# A nanobody against a gammaproteobacterial DNA-binding protein

Target, a DNA-binding protein from Gammaproteobacteria: MSHTINDPAAILASALAHHRDGLDPELIELPESAVFPHLIPAQPSTARKSRVTGTLLGKPTPPFVKRGRSVRYRLKDVLDWLADGDAYGNTAEACLAGGAHGDA

Starting nanobody (VHH): EVQLLESGGGEVQPGGSLRLSCAASGFTGRLTVDSWYRQAPGKQREWVSIILPTGSTLYAESVKGRFTISRDNAKNTLYLQMSSLRAEDTAVYYCARLDLGNYRRPGGRLSYWGQGTLVTVKP

This is the structural model for those sequences.
């Protein structure tokens, strides 16, 4: 079923499943479309700006790698970014509790 | 100690519905990635559904339109509403959690699994 390969959500779900099965998250790379806005609540355009400015949602942007024309993020770096920072911890928790109206 | 505990499994007729629950205890934050997985006899474990910290939900193609994942943060409980069940949905269903808020603290872990709950859809 080739349409699951083109679905960013399915790519993210598979990566998380592989990590839970013991694959080192430093070895798992995600395309930008699988990370944004699904895992990190920012639009792809904001993610692209962050790679120029070095800042994403008030924190240093997660490290990224270039593979040819594509930008990739290691799962470990994304998870560490999500776990870091007081603003994310408080604001993200409020957003994730369903009280926020989409301030991503 | 932190743990995940599934419930709600059982036998059901084809076309029937079942709601699974996963109680999360001992977790102190809400910054989590929560998931359901399943493993049928003789098969590899496969992902079923994921709910992200943003509240966004993801579904495996085989269950889209039939299963709904949800989370009640006040009760710290994850749910899987299953409908239009088929024989191929027979499996042990596991909940899983990535605890992004606390795994880097002393004694913290990133990944947790429940023990599973059996769902049997009669042929």
């Amino acid at each position: 079923m080739s349409h699951t390969i083109n679905d960013p959500a399915a790519i993210l779900a598979s990566a998380l499943a592989h990590h839970r099965d013991g694959l080192d998250p430093e070895l798992i790379e995600l395309p930008e479309s699988a990370v944004f806005p699904h895992l990190i609540p920012a639009q792809p355009s904001t993610a692209r700006k962050s790679r120029v400015t070095g800042t994403l949602l008030g924190k240093p942007t997660p490290p990224f790698v270039k593979r040819g024309r594509s930008v990739r993020y290691r799962l470990k770096d994304v998870l560490d970014w999500l776990a870091d920072g007081d603003a994310y911890g408080n604001t993200a928790e409020a957003c994730l509790a369903g009280g926020a109206h989409g301030d991503a | 100690e932190v743990q995940l505990l599934e419930s709600g499994g059982g036998e059901v007729q084809p076309g029937g519905s079942l709601r699974l629950s996963c109680a999360a205890s001992g977790f102190t934050g809400r910054l989590t990635v929560d998931s359901w997985y399943r493993q049928a006899p003789g098969k590899q474990r496969e992902w079923v559904s994921i709910i992200l910290p943003t509240g966004s939900t993801l579904y495996a193609e085989s269950v889209k339109g039939r299963f709904t994942i949800s989370r009640d943060n006040a009760k710290n409980t994850l749910y899987l509403q299953m409908s239009s069940l088929r024989a191929e949905d027979t499996a042990v269903y596991y909940c899983a959690r990535l605890d992004l808020g606390n795994y880097r603290r002393p004694g913290g872990r990133l990944s947790y699994w429940g023990q599973g709950t059996l769902v049997t859809v009669k042929p």

Residues are numbered sequentially along each chain, not by an antibody scheme. At the start, the binder's framework and its CDR loops meet a helical stretch of the target running from A9 to R20. CDR2 also reaches a target loop carrying H38 and P41, while CDR3 reaches the helix around target L79 and D80.

Every structure and binding effect here is computed, not measured. Each step makes a swap in the best design so far, and only a predicted improvement is carried forward.

## CDR3 and CDR1 beside target H19 and R20

Q: Is binding predicted to be lost with L98D?

A: No, it's preserved. In CDR3, L98 rests against target L16 and R20, whereas D98 forms a salt bridge with that arginine. The charge pair seems to offset the lost packing, and L98 stays.

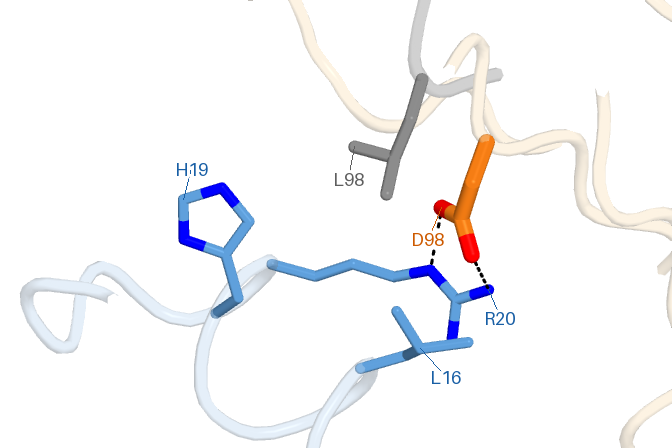
L98D beside target L16, H19 and R20, with the old side chain gray, the new one orange and target residues blue. In every panel, a dashed line is a polar contact in that particular model; the discussion ignores those that don't recur across predictions.

Q: Is S111E favourable or unfavourable for modelled binding?

A: Unfavourable. S111 in CDR3 only grazes target R20. Glutamate could in principle pair with it, but this variant cannot be placed reliably on the target, so the cause is uncertain.

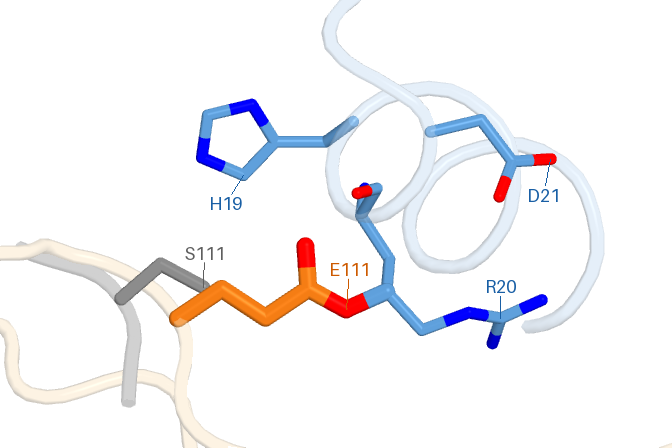
S111E with target H19, R20 and D21.

Q: Which direction does computed binding move with L98W?

A: Nowhere; it stays flat. Tryptophan keeps leucine's contact with target L16 and trades target R20 for H19. The binder shifts, its R30 pairing with target D86 and its S56 hydrogen-bonding to target H38. Meanwhile binder S35 loses its hydrogen bond to target R20, and packing on target A17 and R20 thins, so the changes may cancel.

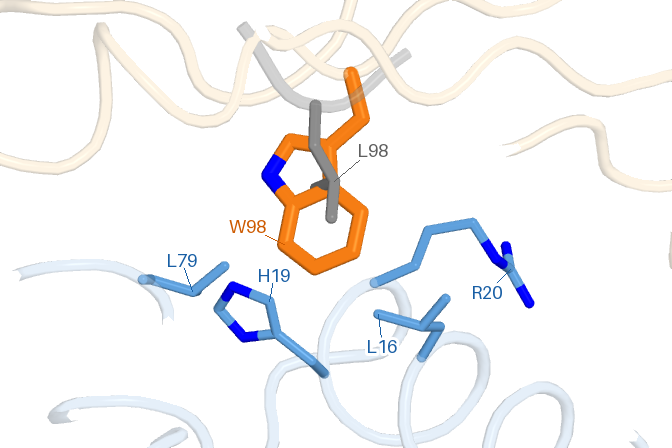
L98W among target L16, H19, R20 and L79.

Q: Is predicted binding preserved, improved, or reduced following S35I?

A: Preserved. This CDR1 position exchanges a hydrogen bond to target R20 for nonpolar contact with target L16, and binder L110 reaches target L79. Target R20 also loses contacts from binder Y37, A96 and L98 and sits near the binder's positive R45, which plausibly offsets the new packing.

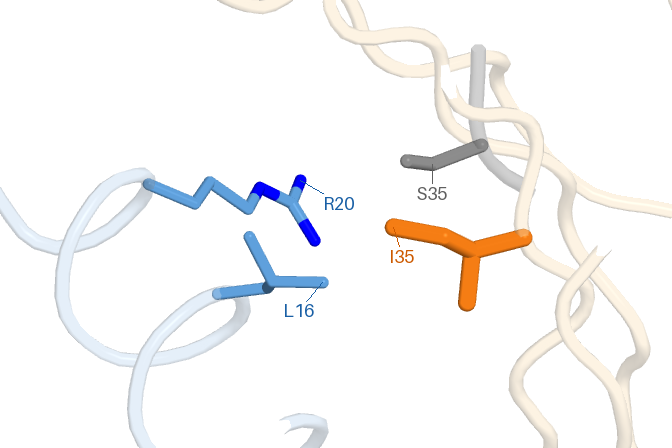
S35I with target L16 and R20.

Q: Does L98I cost any predicted binding?

A: No, it's about the same. Leucine lies against target L16 and R20, while isoleucine merely brushes target L16 and H19, and binder L110 comes off that histidine. Position 98 appears to tolerate quite different side chains.

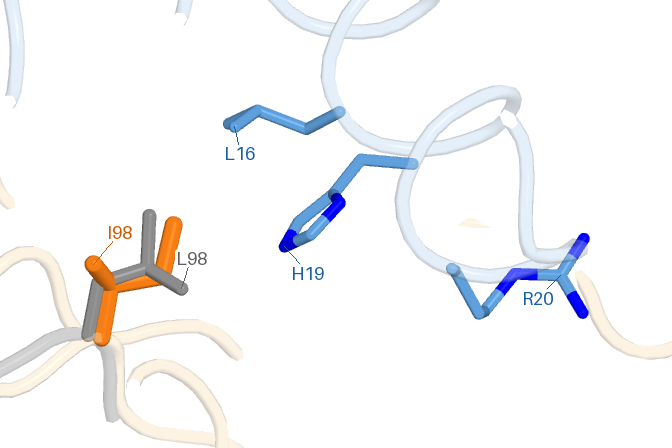
L98I near target L16, H19 and R20.

Q: Is L110N expected to be favourable or unfavourable for binding?

A: Favourable, by a large margin, and it becomes the best design so far. L110 in CDR3 leans on target H19, which the polar asparagine hardly reaches. The binder resettles: its V33 meets target L16, its T54 meets target L39, and its S56 hydrogen-bonds to target H38. Some packing on target A17, R20 and L82 is lost. The gain probably comes from the new seating more than from any contact of asparagine itself.

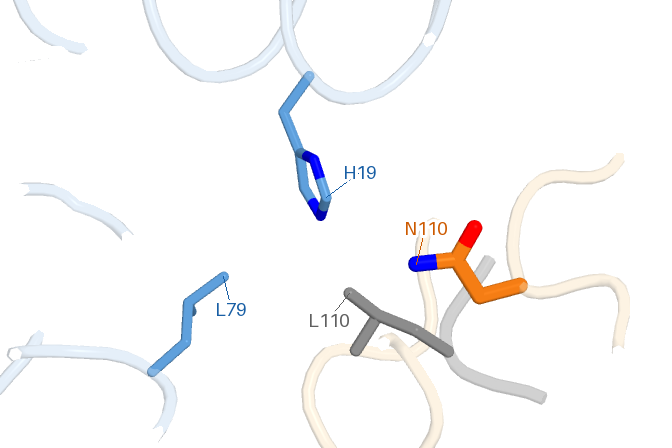
L110N with target H19 and L79.

## CDR2 and the loop around target H38

Q: Which way does modelled binding move with G55V?

A: Nowhere; it stays level. Neither glycine nor valine keeps a contact with the target, so the added bulk seems to have nothing to engage. G55 stays.

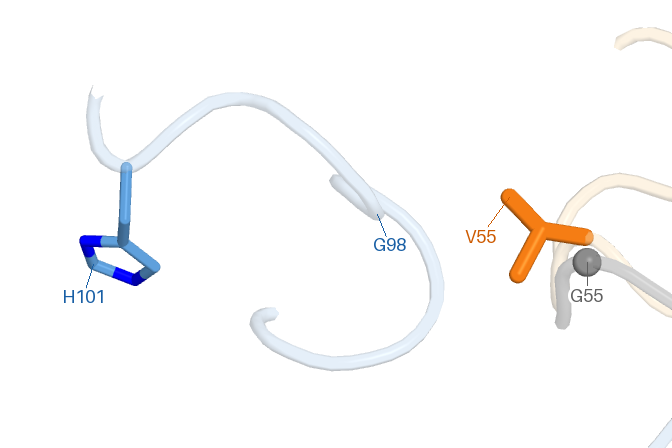
G55V with target G98 and H101.

Q: Is computed binding preserved, improved, or reduced following L52I?

A: Reduced. Leucine touches target L12 and H38, but isoleucine holds only the histidine. The binder moves, gaining contacts at target Y88 and A13 while losing V33's packing on target L16 and hydrogen bonds to target R20 and the H38 backbone. Branching next to the backbone may fit poorly here.

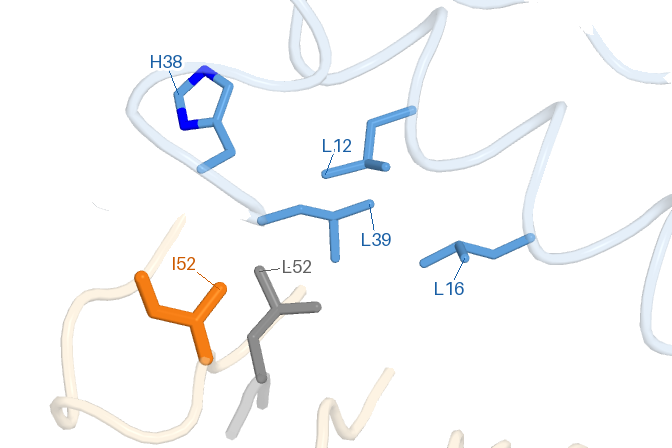
L52I among target L12, L16, H38 and L39.

Q: Is binding predicted to be lost with T57I?

A: No, it's gained, and the best design so far now carries L110N+T57I. Neither threonine nor isoleucine touches the target consistently, so the contacts do not explain the gain.

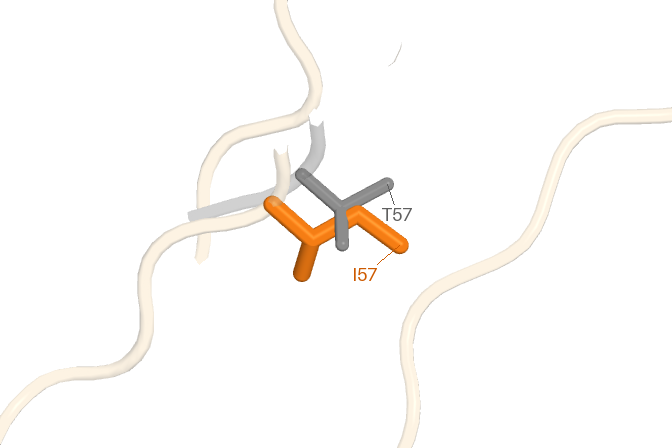
T57I, with no target residue close enough to be drawn.

Q: With I57 in place, is L52I favourable or unfavourable for predicted binding?

A: Unfavourable. This time isoleucine keeps target L12 but exchanges target H38 for L39. The two side chains are equal in size and similarly nonpolar, so a decline in both backgrounds suggests that leucine's shape matters.

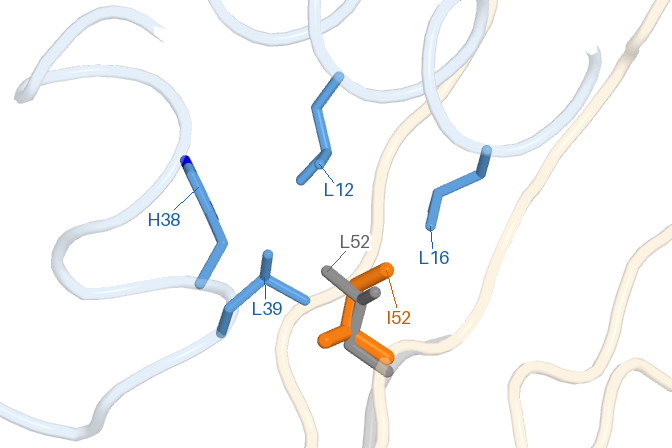
L52I in the I57 background, with target L12, L16, H38 and L39.

## CDR3 and CDR2 across the target's helices and loop

Q: Which direction does computed binding take with Y103V?

A: Downward. Y103 in CDR3 lies against target P25, K76 and L79 and hydrogen-bonds to target D80. Valine makes no lasting contact, and the salt bridge from binder R104 to target D80 also goes. This patch likely needs tyrosine's reach, its hydroxyl, or both.

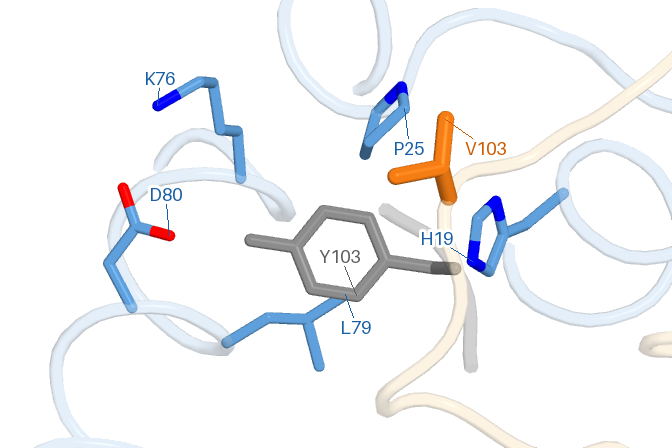
Y103V with target H19, P25, K76, L79 and D80.

Q: Is modelled binding preserved, improved, or reduced after P53Q?

A: Preserved. P53 in CDR2 has no stable target contact in the best design so far, and glutamine only skims target L96. So light a touch apparently adds little.

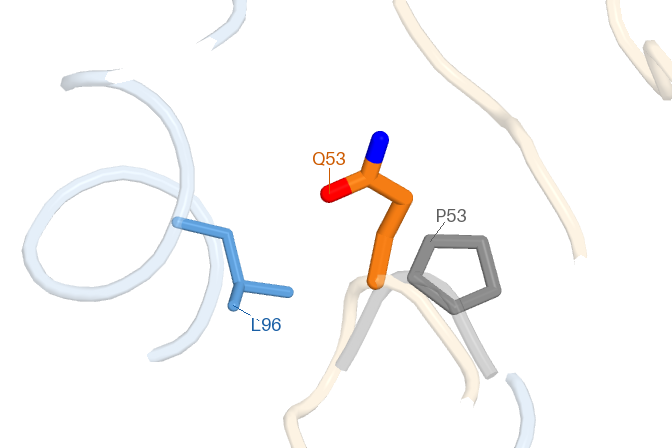
P53Q near target L96.

Q: Is binding expected to be lost with S56H?

A: Yes, it declines. S56 in CDR2 sits against target H38 and hydrogen-bonds to it. Histidine touches target P37 and H38 but bonds to the P37 backbone instead, and binder T54 stops packing against target H38. The larger ring may disturb an arrangement that suits a small hydroxyl.

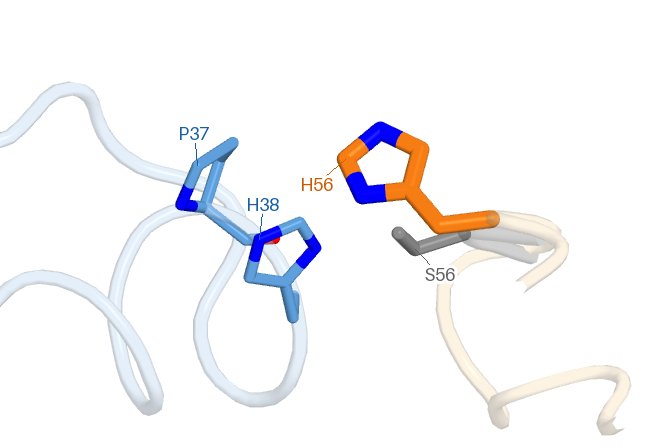
S56H with target P37 and H38.

Q: Is A96Y favourable or unfavourable for computed binding?

A: Strongly unfavourable. Binder A96, at the base of CDR3, scarcely reaches target R20. Tyrosine presses against that arginine, but the binder shifts, and the arginine loses its hydrogen bond from binder S35 and its packing with binder S111. Alanine probably leaves room that the arginine needs.

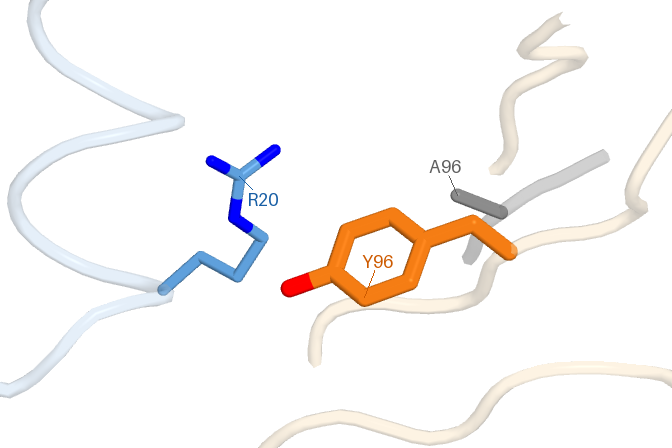
A96Y beside target R20.

Q: Which direction does predicted binding move with L58F?

A: Sharply downward. L58 in CDR2 fits against target A9, L12 and H38, whereas phenylalanine misses target L12. A flat, rigid ring seems unable to follow this surface as leucine does, although both are hydrophobic.

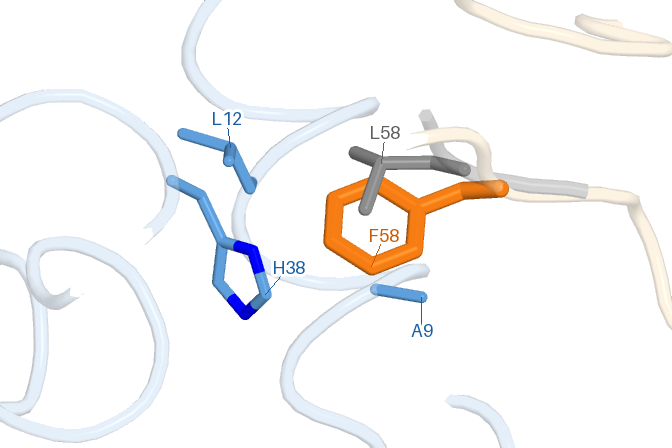
L58F with target A9, L12 and H38.

Q: Is modelled binding preserved, improved, or reduced following P53F?

A: Improved, and the swap joins the best design so far. Where proline makes no lasting contact, phenylalanine reaches target L39 and L82, though binder L52 lets go of target L12. Since glutamine changes little here, the gain likely comes from covering these leucines with a large nonpolar group.

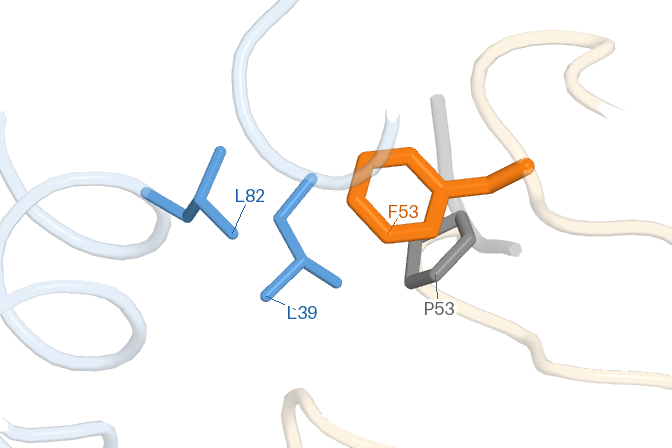
P53F with target L39 and L82.

Q: On top of L110N+T57I+P53F, is predicted binding lost with S111E?

A: Yes, it declines. Serine just brushes target R20, while glutamate lies against it and forms a salt bridge. However, the new charge sits close to the negative target D21, and binder S35 loses its hydrogen bond to target R20. These costs appear to outweigh the salt bridge.

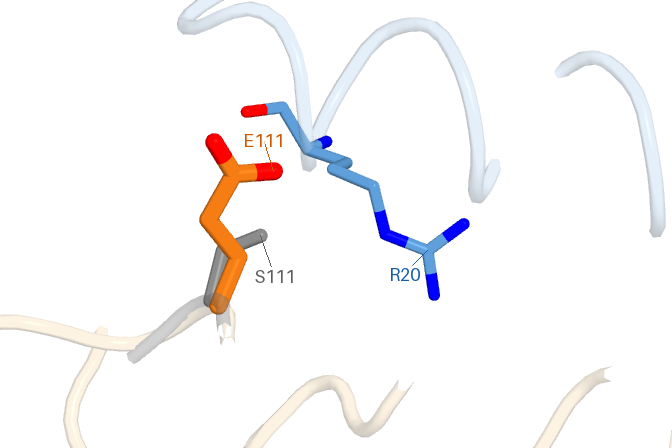
S111E beside target R20.

## The whole interface

The best design overall carries P53F+T57I+L110N. It is predicted to bind far better than the start, and its interface is modelled with confidence.

Final sequence: EVQLLESGGGEVQPGGSLRLSCAASGFTGRLTVDSWYRQAPGKQREWVSIILFTGSILYAESVKGRFTISRDNAKNTLYLQMSSLRAEDTAVYYCARLDLGNYRRPGGRNSYWGQGTLVTVKP

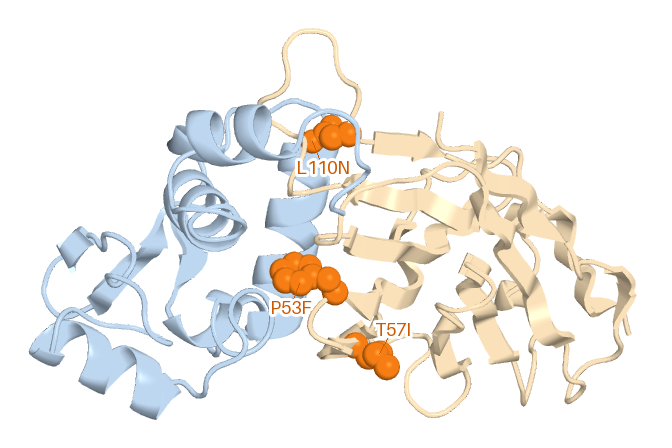
The final complex, with the target pale blue, the binder pale orange and the side chains of P53F+T57I+L110N as orange spheres.

The predictions favour well-shaped nonpolar side chains along target A9, L12, A13 and L16, supplied by binder L58, W47, I50 and V33. They also favour a large hydrophobic residue at binder position 53, facing target L39 and L82. Target H38 suits the small hydroxyl-bearing T54 and S56 of the binder, while target D80 takes a hydrogen bond from binder Y103 and a salt bridge from binder R104.

Target R20 appears to want room and neutral partners: hydrogen bonds from binder S35 and Y37, the ring of binder W113, and small residues at binder positions 96 and 111. Elsewhere in the binder, N110 and I57 are favoured despite little or no direct contact, and positions 35, 55 and 98 tolerate the swaps tried.

The predictions argue against isoleucine at binder position 52, bulky rings at 56, 58 or 96, shortening Y103 to valine, and glutamate at 111.